# Design review: a minibinder against a DUF1284 domain-containing protein

The target is a bacterial DUF1284 domain-containing protein.

Target sequence: MSGIPKLRGHHLICLHFFNGKGYNREFVENLKNTLKKAEGCGAEVSIGADDVCRKCPYLKAGKCLSDEHSNDEIMEMDKFALGLLKKTPGAKTKWHGIKEIIPEIFNFWLERYCKKCLWENACREDSLYRKLKYGKDTV

Starting design, a 69-residue minibinder: SSELAEELMRLAERIAKRNGLSEHDVFMAVLYFLGGGFDPREAERVFRALSPEDQRELEEFVRRYKRSQ

Predicted complex (target, then binder):
Amino acid sequence: MSGIPKLRGHHLICLHFFNGKGYNREFVENLKNTLKKAEGCGAEVSIGADDVCRKCPYLKAGKCLSDEHSNDEIMEMDKFALGLLKKTPGAKTKWHGIKEIIPEIFNFWLERYCKKCLWENACREDSLYRKLKYGKDTV
Amino acid sequence: SSELAEELMRLAERIAKRNGLSEHDVFMAVLYFLGGGFDPREAERVFRALSPEDQRELEEFVRRYKRSQ
């Protein structure tokens, strides 16, 4: 039957800030379904194109080839994410377990990737993202 | 803190440039020494490629970060 979703490194972080926006309706619906599975059943850490990428319009021959980033750049981003989360490929993890790690590592992720990200404006609408980036009173 | 993250960004840029390494490789090595990551061979390769001065600077950053935790 369907197993737990496979998620690459940057999806394990960035999808905690998902607010319904994405490339197109088909991509967004796949992402919502994948997130529901991750929240209920956990996720398996993967390398390369994952269950979210399967409906991405830039997926070609198993590689993500967006106009803005090469597959190699995305693979580096994934490795950095896994380093921050202290996860290895193939590990199984609970969605809320990753959510608990994010405040500790967010500033490294923000400085390295979010400030240059074209999707950052969408993330700013998410309450967790706003708390982490702009929160002055607490973690 | 955001200050430590910004300091890491600048440290990684300087060290990578001075030693002919990619910023990504330096970031991954620092993360390994902070207790993250999963590639000890690559982290050791990067560290050994640094000048003794840059090795000391990286080690000092790691110590400061761990004390702040």

All structures and binding effects described here are predicted by computation, and none has been measured.

## 1. H24Y

Tyrosine replaces His24 in the binder's second helix. The starting design has no reliable placement on the target, so none of its residues has assignable contacts. The variant is a poorer predicted binder. Its placement is also uncertain, which leaves the cost of the larger ring unexplained.

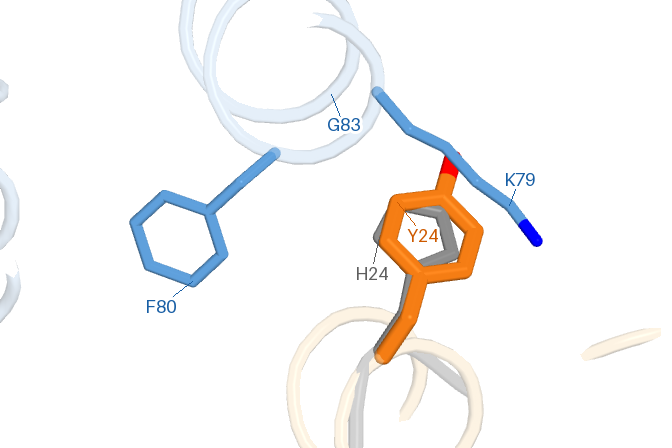
H24Y near target Lys79, Phe80 and Gly83, with the old binder laid onto the new pose, the old side chain in gray, the new one in orange and target residues in blue. The close-ups each come from a single predicted structure, whose polar contacts are dashed; a bond that most other predictions lack is treated as absent in the text.

## 2. L31V

Binder Leu31, further along helix 2 and without known partners, becomes valine. Computed binding goes down from the start, and no clear binding mode emerges. Valine is shorter than leucine and less comfortable in a helix, and either property could matter.

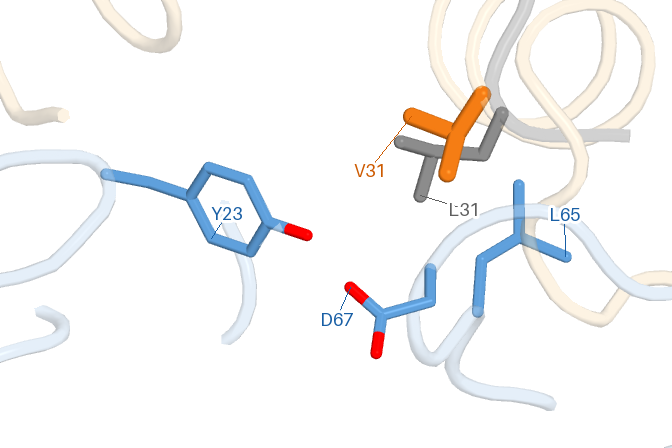
L31V near target Tyr23, Leu65 and Asp67, with the old binder superposed on the new pose.

## 3. E23W

Tryptophan takes the place of Glu23, early in binder helix 2, whose contacts are undefined. This variant is predicted to bind worse than the start. It exchanges a negative charge for a bulky ring, but the pose is too doubtful to show which change is responsible.

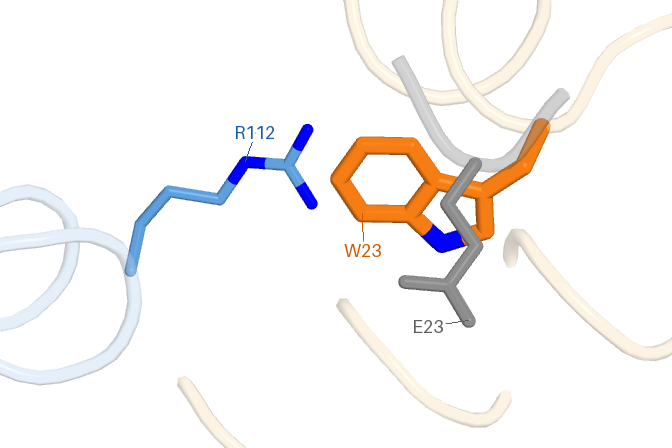
E23W beside target Arg112.

## 4. F27W

Phe27, another binder helix 2 residue with unresolved contacts, is enlarged to tryptophan. Computed binding is essentially unchanged, and the start remains the best design so far. The position seems to tolerate either aromatic ring, although neither yields a dependable complex.

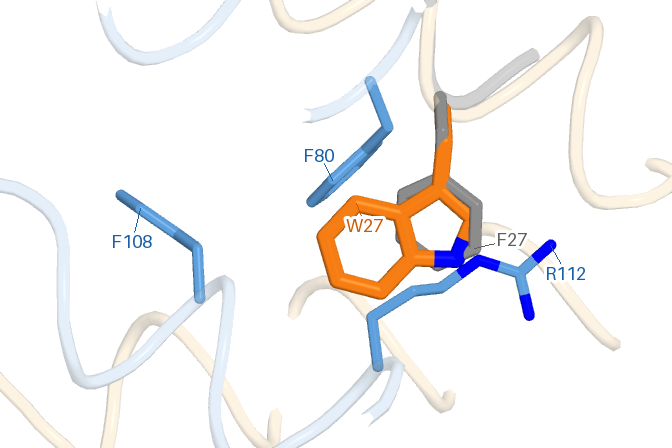
F27W with target Phe80, Phe108 and Arg112.

## 5. S1L/H24R

Ser1 at the binder's amino terminus becomes leucine, and His24 in helix 2 becomes arginine. Neither has established partners. The pair makes a poorer predicted binder than the start. Docking stays ambiguous, and the effects of the added hydrophobic group and positive charge cannot be separated.

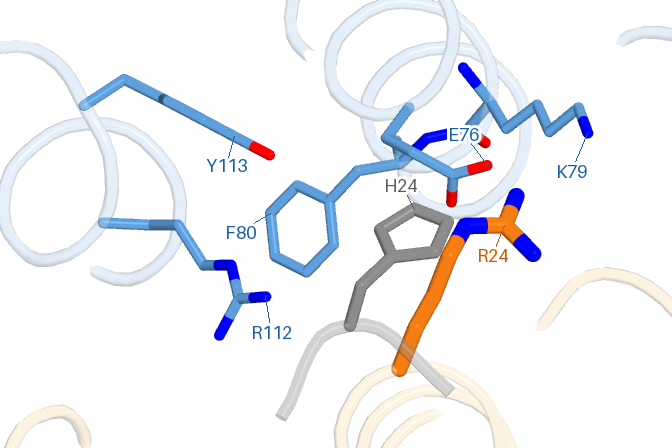
H24R among target Glu76, Lys79, Phe80, Arg112 and Tyr113.

## 6. M28Y

Met28, midway along binder helix 2 and with no assigned contacts, changes to tyrosine. Computed binding drops below that of the start. A rigid ring may fit less easily than a flexible methionine, though there is no trustworthy pose to support that inference.

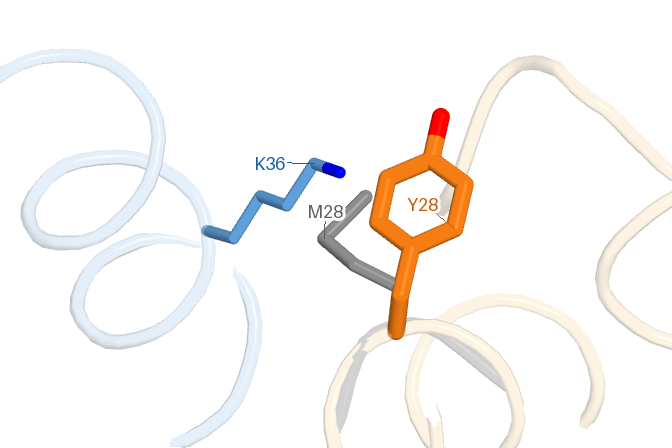
M28Y near target Lys36, with the old binder overlaid on the new pose.

## 7. H24F/L31E

In binder helix 2, where contacts remain undetermined, His24 becomes phenylalanine and Leu31 becomes glutamate. The variant is predicted to bind worse than the start, and its position on the target is unclear. Each site has already responded poorly to a different single substitution, so either could contribute.

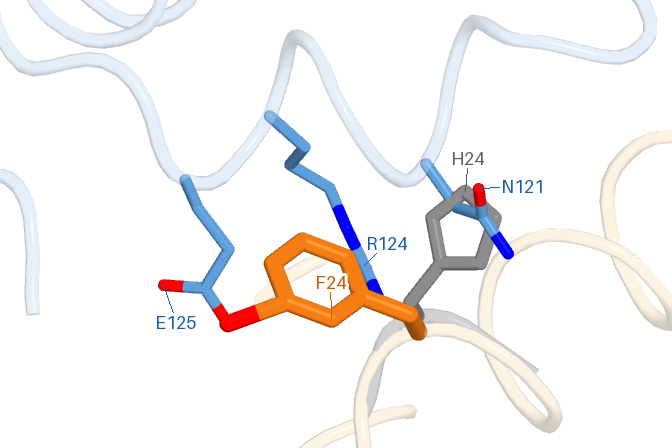
H24F near target Asn121, Arg124 and Glu125, with the old binder superposed on the new pose.

## 8. E23N/G36P

Asparagine replaces binder Glu23 in helix 2, and proline replaces Gly36 in the following loop. What the original residues touch is unknown. Computed binding goes down relative to the start. The lost charge or a stiffened loop could be the cause, but the uncertain complex cannot distinguish them.

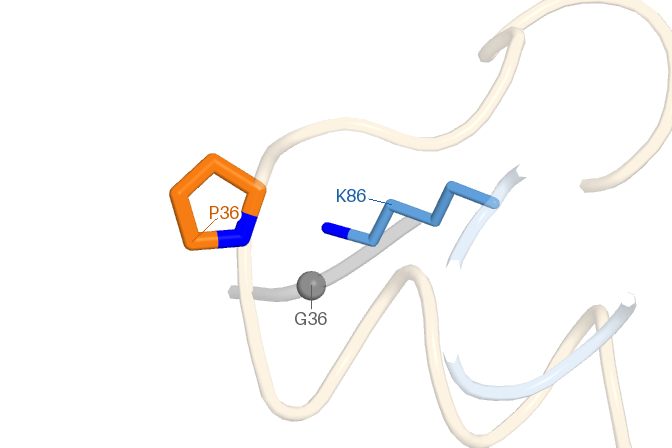
G36P near target Lys86, with the old binder laid onto the new pose.

## 9. A5K/G35H

Ala5 in binder helix 1 becomes lysine, while Gly35 in the glycine-rich loop becomes histidine. Neither small residue has defined partners. The result is a poorer predicted binder than the start, again without a settled orientation. Added bulk at either site might interfere, as might the lysine's charge.

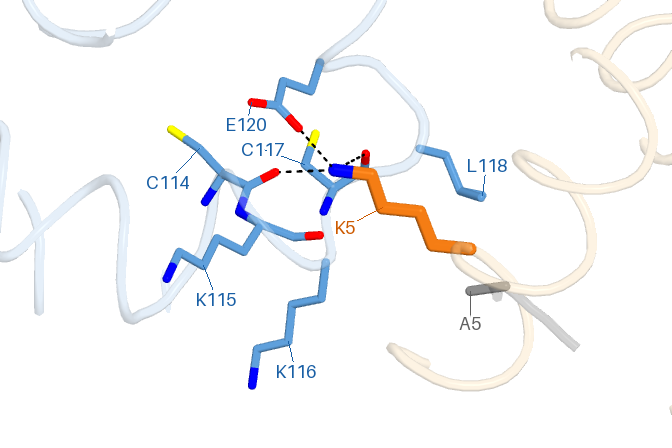
A5K near target Lys115, Lys116, Leu118 and Glu120, with the old binder overlaid on the new pose.

## 10. A5E

Binder Ala5, its contacts still undefined, changes to glutamate. The variant is predicted to bind about as well as the start and is not carried forward. Glu5 lies against target Asn107 and Phe108, so a longer side chain can apparently be accommodated here, though without a net benefit.

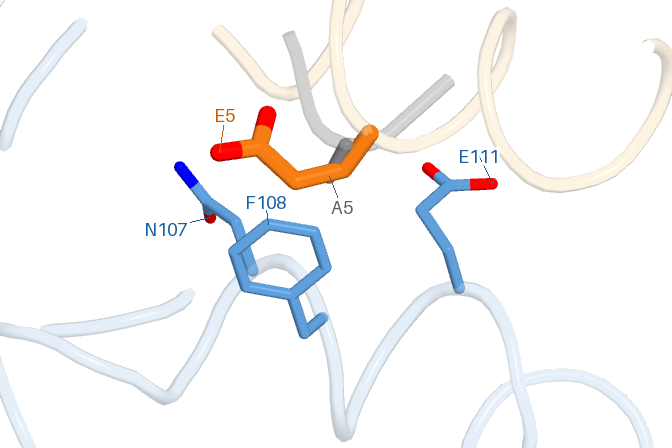
A5E with target Asn107, Phe108 and Glu111.

## 11. F38L

Leucine replaces Phe38, a binder loop residue with no assignable partners in the starting design. Computed binding stays level, and phenylalanine is retained. Leu38 touches target Thr88. In this background, a smaller hydrophobic group appears to serve about as well as the ring.

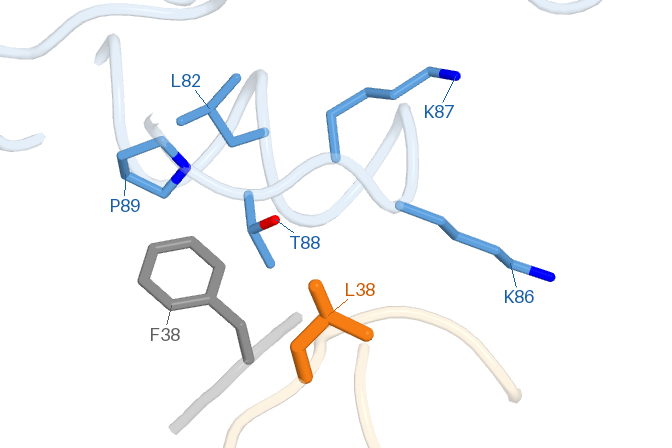
F38L with target Leu82, Lys86, Lys87, Thr88 and Pro89.

## 12. A5L/E23G

Binder Ala5 in helix 1 becomes leucine and Glu23 in helix 2 becomes glycine, both from an unresolved starting pose. The combination is predicted to bind worse than the start. No reliable contacts explain this. Glycine removes a charge and may loosen the helix, but the leucine could equally be responsible.

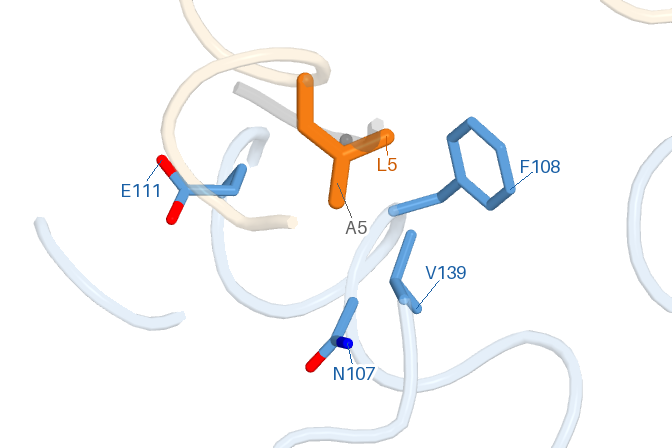
A5L with target Asn107, Phe108, Glu111 and Val139.

## 13. A5L

Leucine now replaces binder Ala5 alone, with the alanine's partners still unknown. Computed binding falls against the start, so this substitution is unfavorable even without E23G. The pose remains doubtful. Since glutamate is tolerated here, leucine's branched shape or hydrophobicity is a likelier cause than size alone.

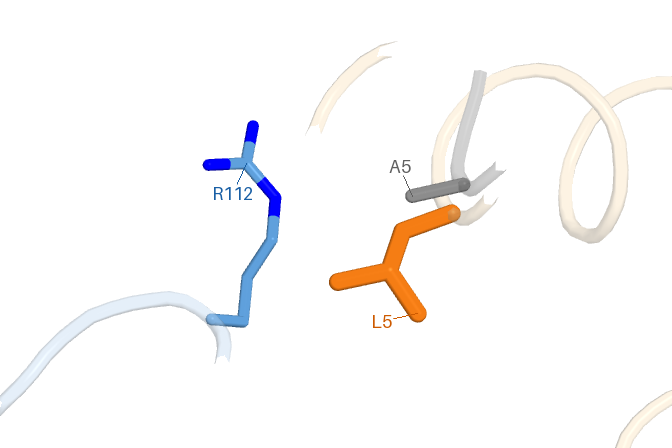
A5L near target Arg112, with the old binder superposed on the new pose.

## 14. E6R

Arginine replaces Glu6 in binder helix 1, reversing the charge of a residue with no established contacts. The variant is a far better predicted binder than the start. It becomes the best design so far, and E6R is carried forward.

The binder now has a defined placement, with Arg6 resting against target Glu111. A glutamate in that position would put two negative charges close together. The likely explanation is that the substitution relieves this repulsion and supplies a side chain that suits a carboxylate, letting helix 1 settle against the target.

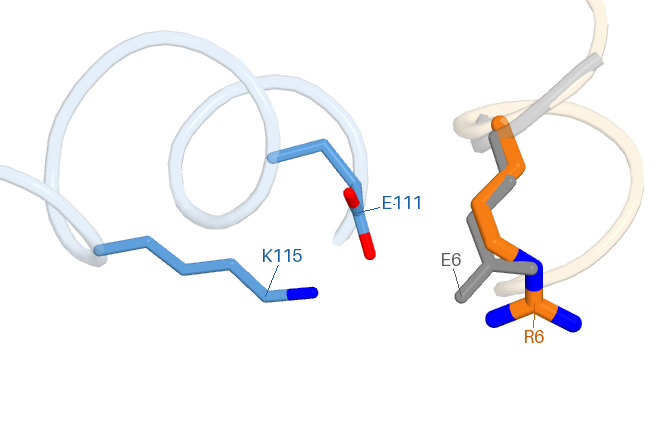
E6R with target Glu111 and Lys115.

## 15. A5L/L31V

On the E6R design, binder Ala5 becomes leucine and Leu31 becomes valine. Ala5 sits against target Asn107, Phe108 and Glu111, while Leu31 covers target Phe80, Gly83 and Leu84. Computed binding goes down sharply, and neither substitution is kept.

The binder loses its well-defined placement. Leucine may fit badly where alanine allows a close approach, and valine may fail to reach the hydrophobic surface around target Gly83. Each is unfavorable alone in the starting design, but their shares of this larger loss are unknown.

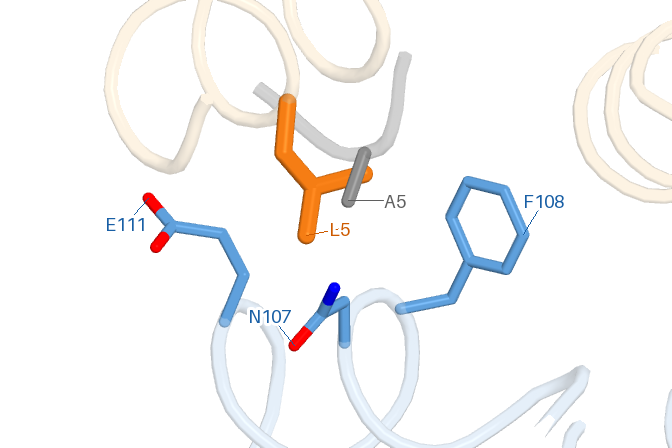
A5L beside target Asn107, Phe108 and Glu111.

## 16. F27S/F61L

Serine replaces Phe27 in binder helix 2, and leucine replaces Phe61 in helix 4. Phe27 lies against target Phe80 and Arg112, whereas Phe61 only grazes target Phe108. The variant is predicted to bind better than E6R alone, so both substitutions join the best design so far.

Ser27 keeps both neighbors and adds a hydrogen bond to target Arg112, while Leu61 makes no persistent contact with the target. Elsewhere, binder Arg6 gains contact with target Asn107 and Leu110 and comes near the similarly charged Lys115. Binder Ala5 loses contact with target Glu111, and binder His24 loses its hydrogen bond to Arg112.

A small polar residue at position 27 may suit the target arginine and let the helices reseat. However, Leu61 could also alter the binder's internal packing, and neither substitution is tested alone, so the gain belongs to the pair.

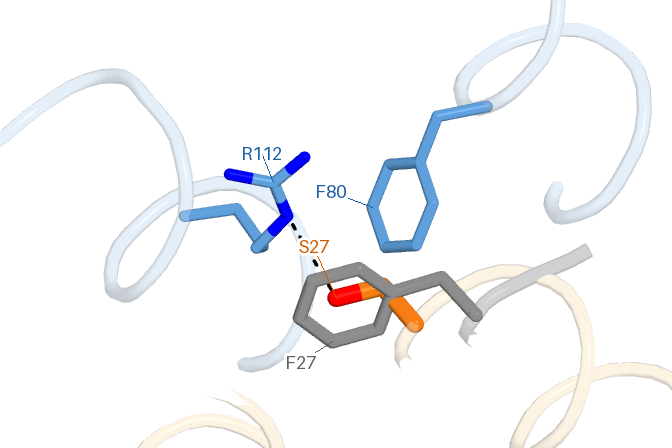
F27S with target Phe80 and Arg112.

## 17. E23W

Tryptophan replaces binder Glu23 in the E6R/F27S/F61L design, where the glutamate lies against target Arg112 and forms a salt bridge with it. Computed binding goes down, and Glu23 stays.

Trp23 still touches Arg112, but the salt bridge is gone, and binder Ser27 no longer packs against that arginine. An indole ring can stack with arginine, yet here it seems an inadequate replacement for an opposite charge. This reading agrees with the loss from E23W in the starting design.

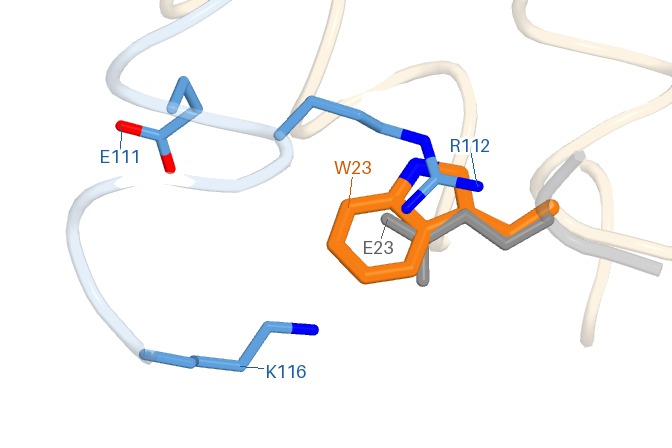
E23W with target Glu111, Arg112 and Lys116.

## 18. L50M

Leu50, in a binder loop with no lasting target contact, becomes methionine. The variant is predicted to bind about as well as the best design so far and is not adopted.

Met50 also stays off the interface, which probably accounts for the neutral result. Binder Arg6 is no longer close to target Lys115, and binder Ser27 loses its packing against target Arg112. These shifts may be minor or may offset each other.

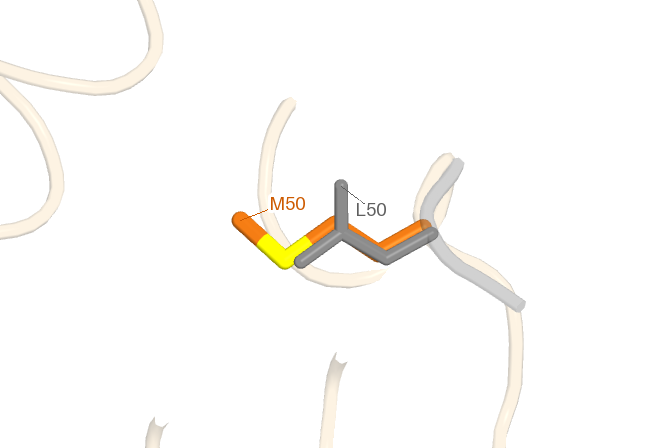
L50M, with no target residue near enough to be drawn.

## 19. R6H

Histidine replaces binder Arg6, which contacts target Asn107, Leu110 and Glu111, forms a salt bridge with Glu111 and sits near the positive Lys115. Computed binding is about level with the best design so far, so arginine remains.

His6 keeps the same packing partners and makes a hydrogen bond to Glu111 in place of the salt bridge. The like-charge approach to Lys115 disappears, and binder Ser2 gains a backbone hydrogen bond with target Asn107. The salt bridge therefore seems dispensable. Much of the benefit of E6R may come from replacing an acid with a residue that can pack here and donate a hydrogen bond.

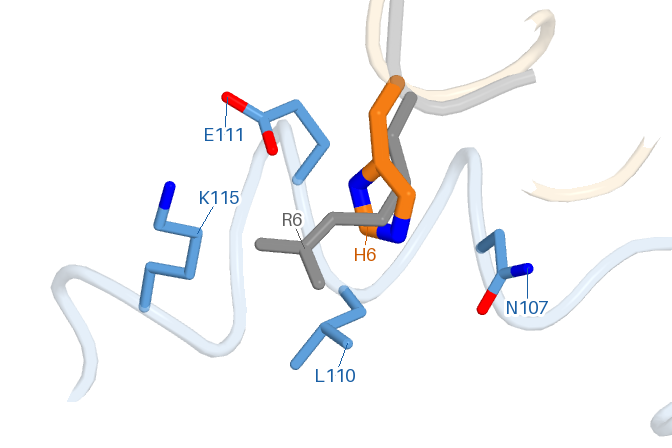
R6H with target Asn107, Leu110, Glu111 and Lys115.

## The resulting design and what the target favors

The best design overall is variant 16, which carries E6R/F27S/F61L. It is a far better predicted binder than the start, and its interface is modelled with confidence.

Final sequence: SSELARELMRLAERIAKRNGLSEHDVSMAVLYFLGGGFDPREAERVFRALSPEDQRELEELVRRYKRSQ

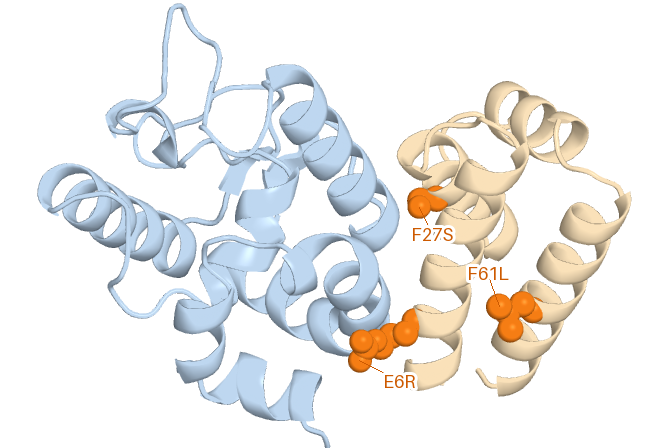
The whole final complex, with the target in pale blue, the binder in pale orange and the side chains that differ from the start as orange spheres.

The predictions favor a binder that covers the hydrophobic surface around target Phe80 and Phe108. Binder Met9 spans both rings, while Ala5, Leu8, Leu34 and Tyr65 gather around Phe108. Along the other target helix, binder Met28 meets Lys79 and Phe80, binder Leu31 meets Phe80, Gly83 and Leu84, and binder Phe38 meets Leu82 and Gly83. Binder His24 lies against target Glu76 and Lys79. Several of these positions, including Met9, are never varied, so their roles rest on the modelled structure alone.

Beside that surface, the predictions favor polar partners for target Glu111 and Arg112. The clearest preference is at binder position 6, where arginine or histidine suits Glu111, and binder Arg10 also forms a salt bridge to that residue. Target Arg112 is best served by glutamate at binder position 23. It also hydrogen bonds to binder Ser27, whose benefit is seen only together with F61L.

The predictions argue against glutamate at binder position 6, tryptophan at 23, leucine at 5, tyrosine at 24 or 28, and valine at 31. They favor keeping alanine at 5, histidine at 24, a flexible methionine at 28 and the full reach of leucine at 31.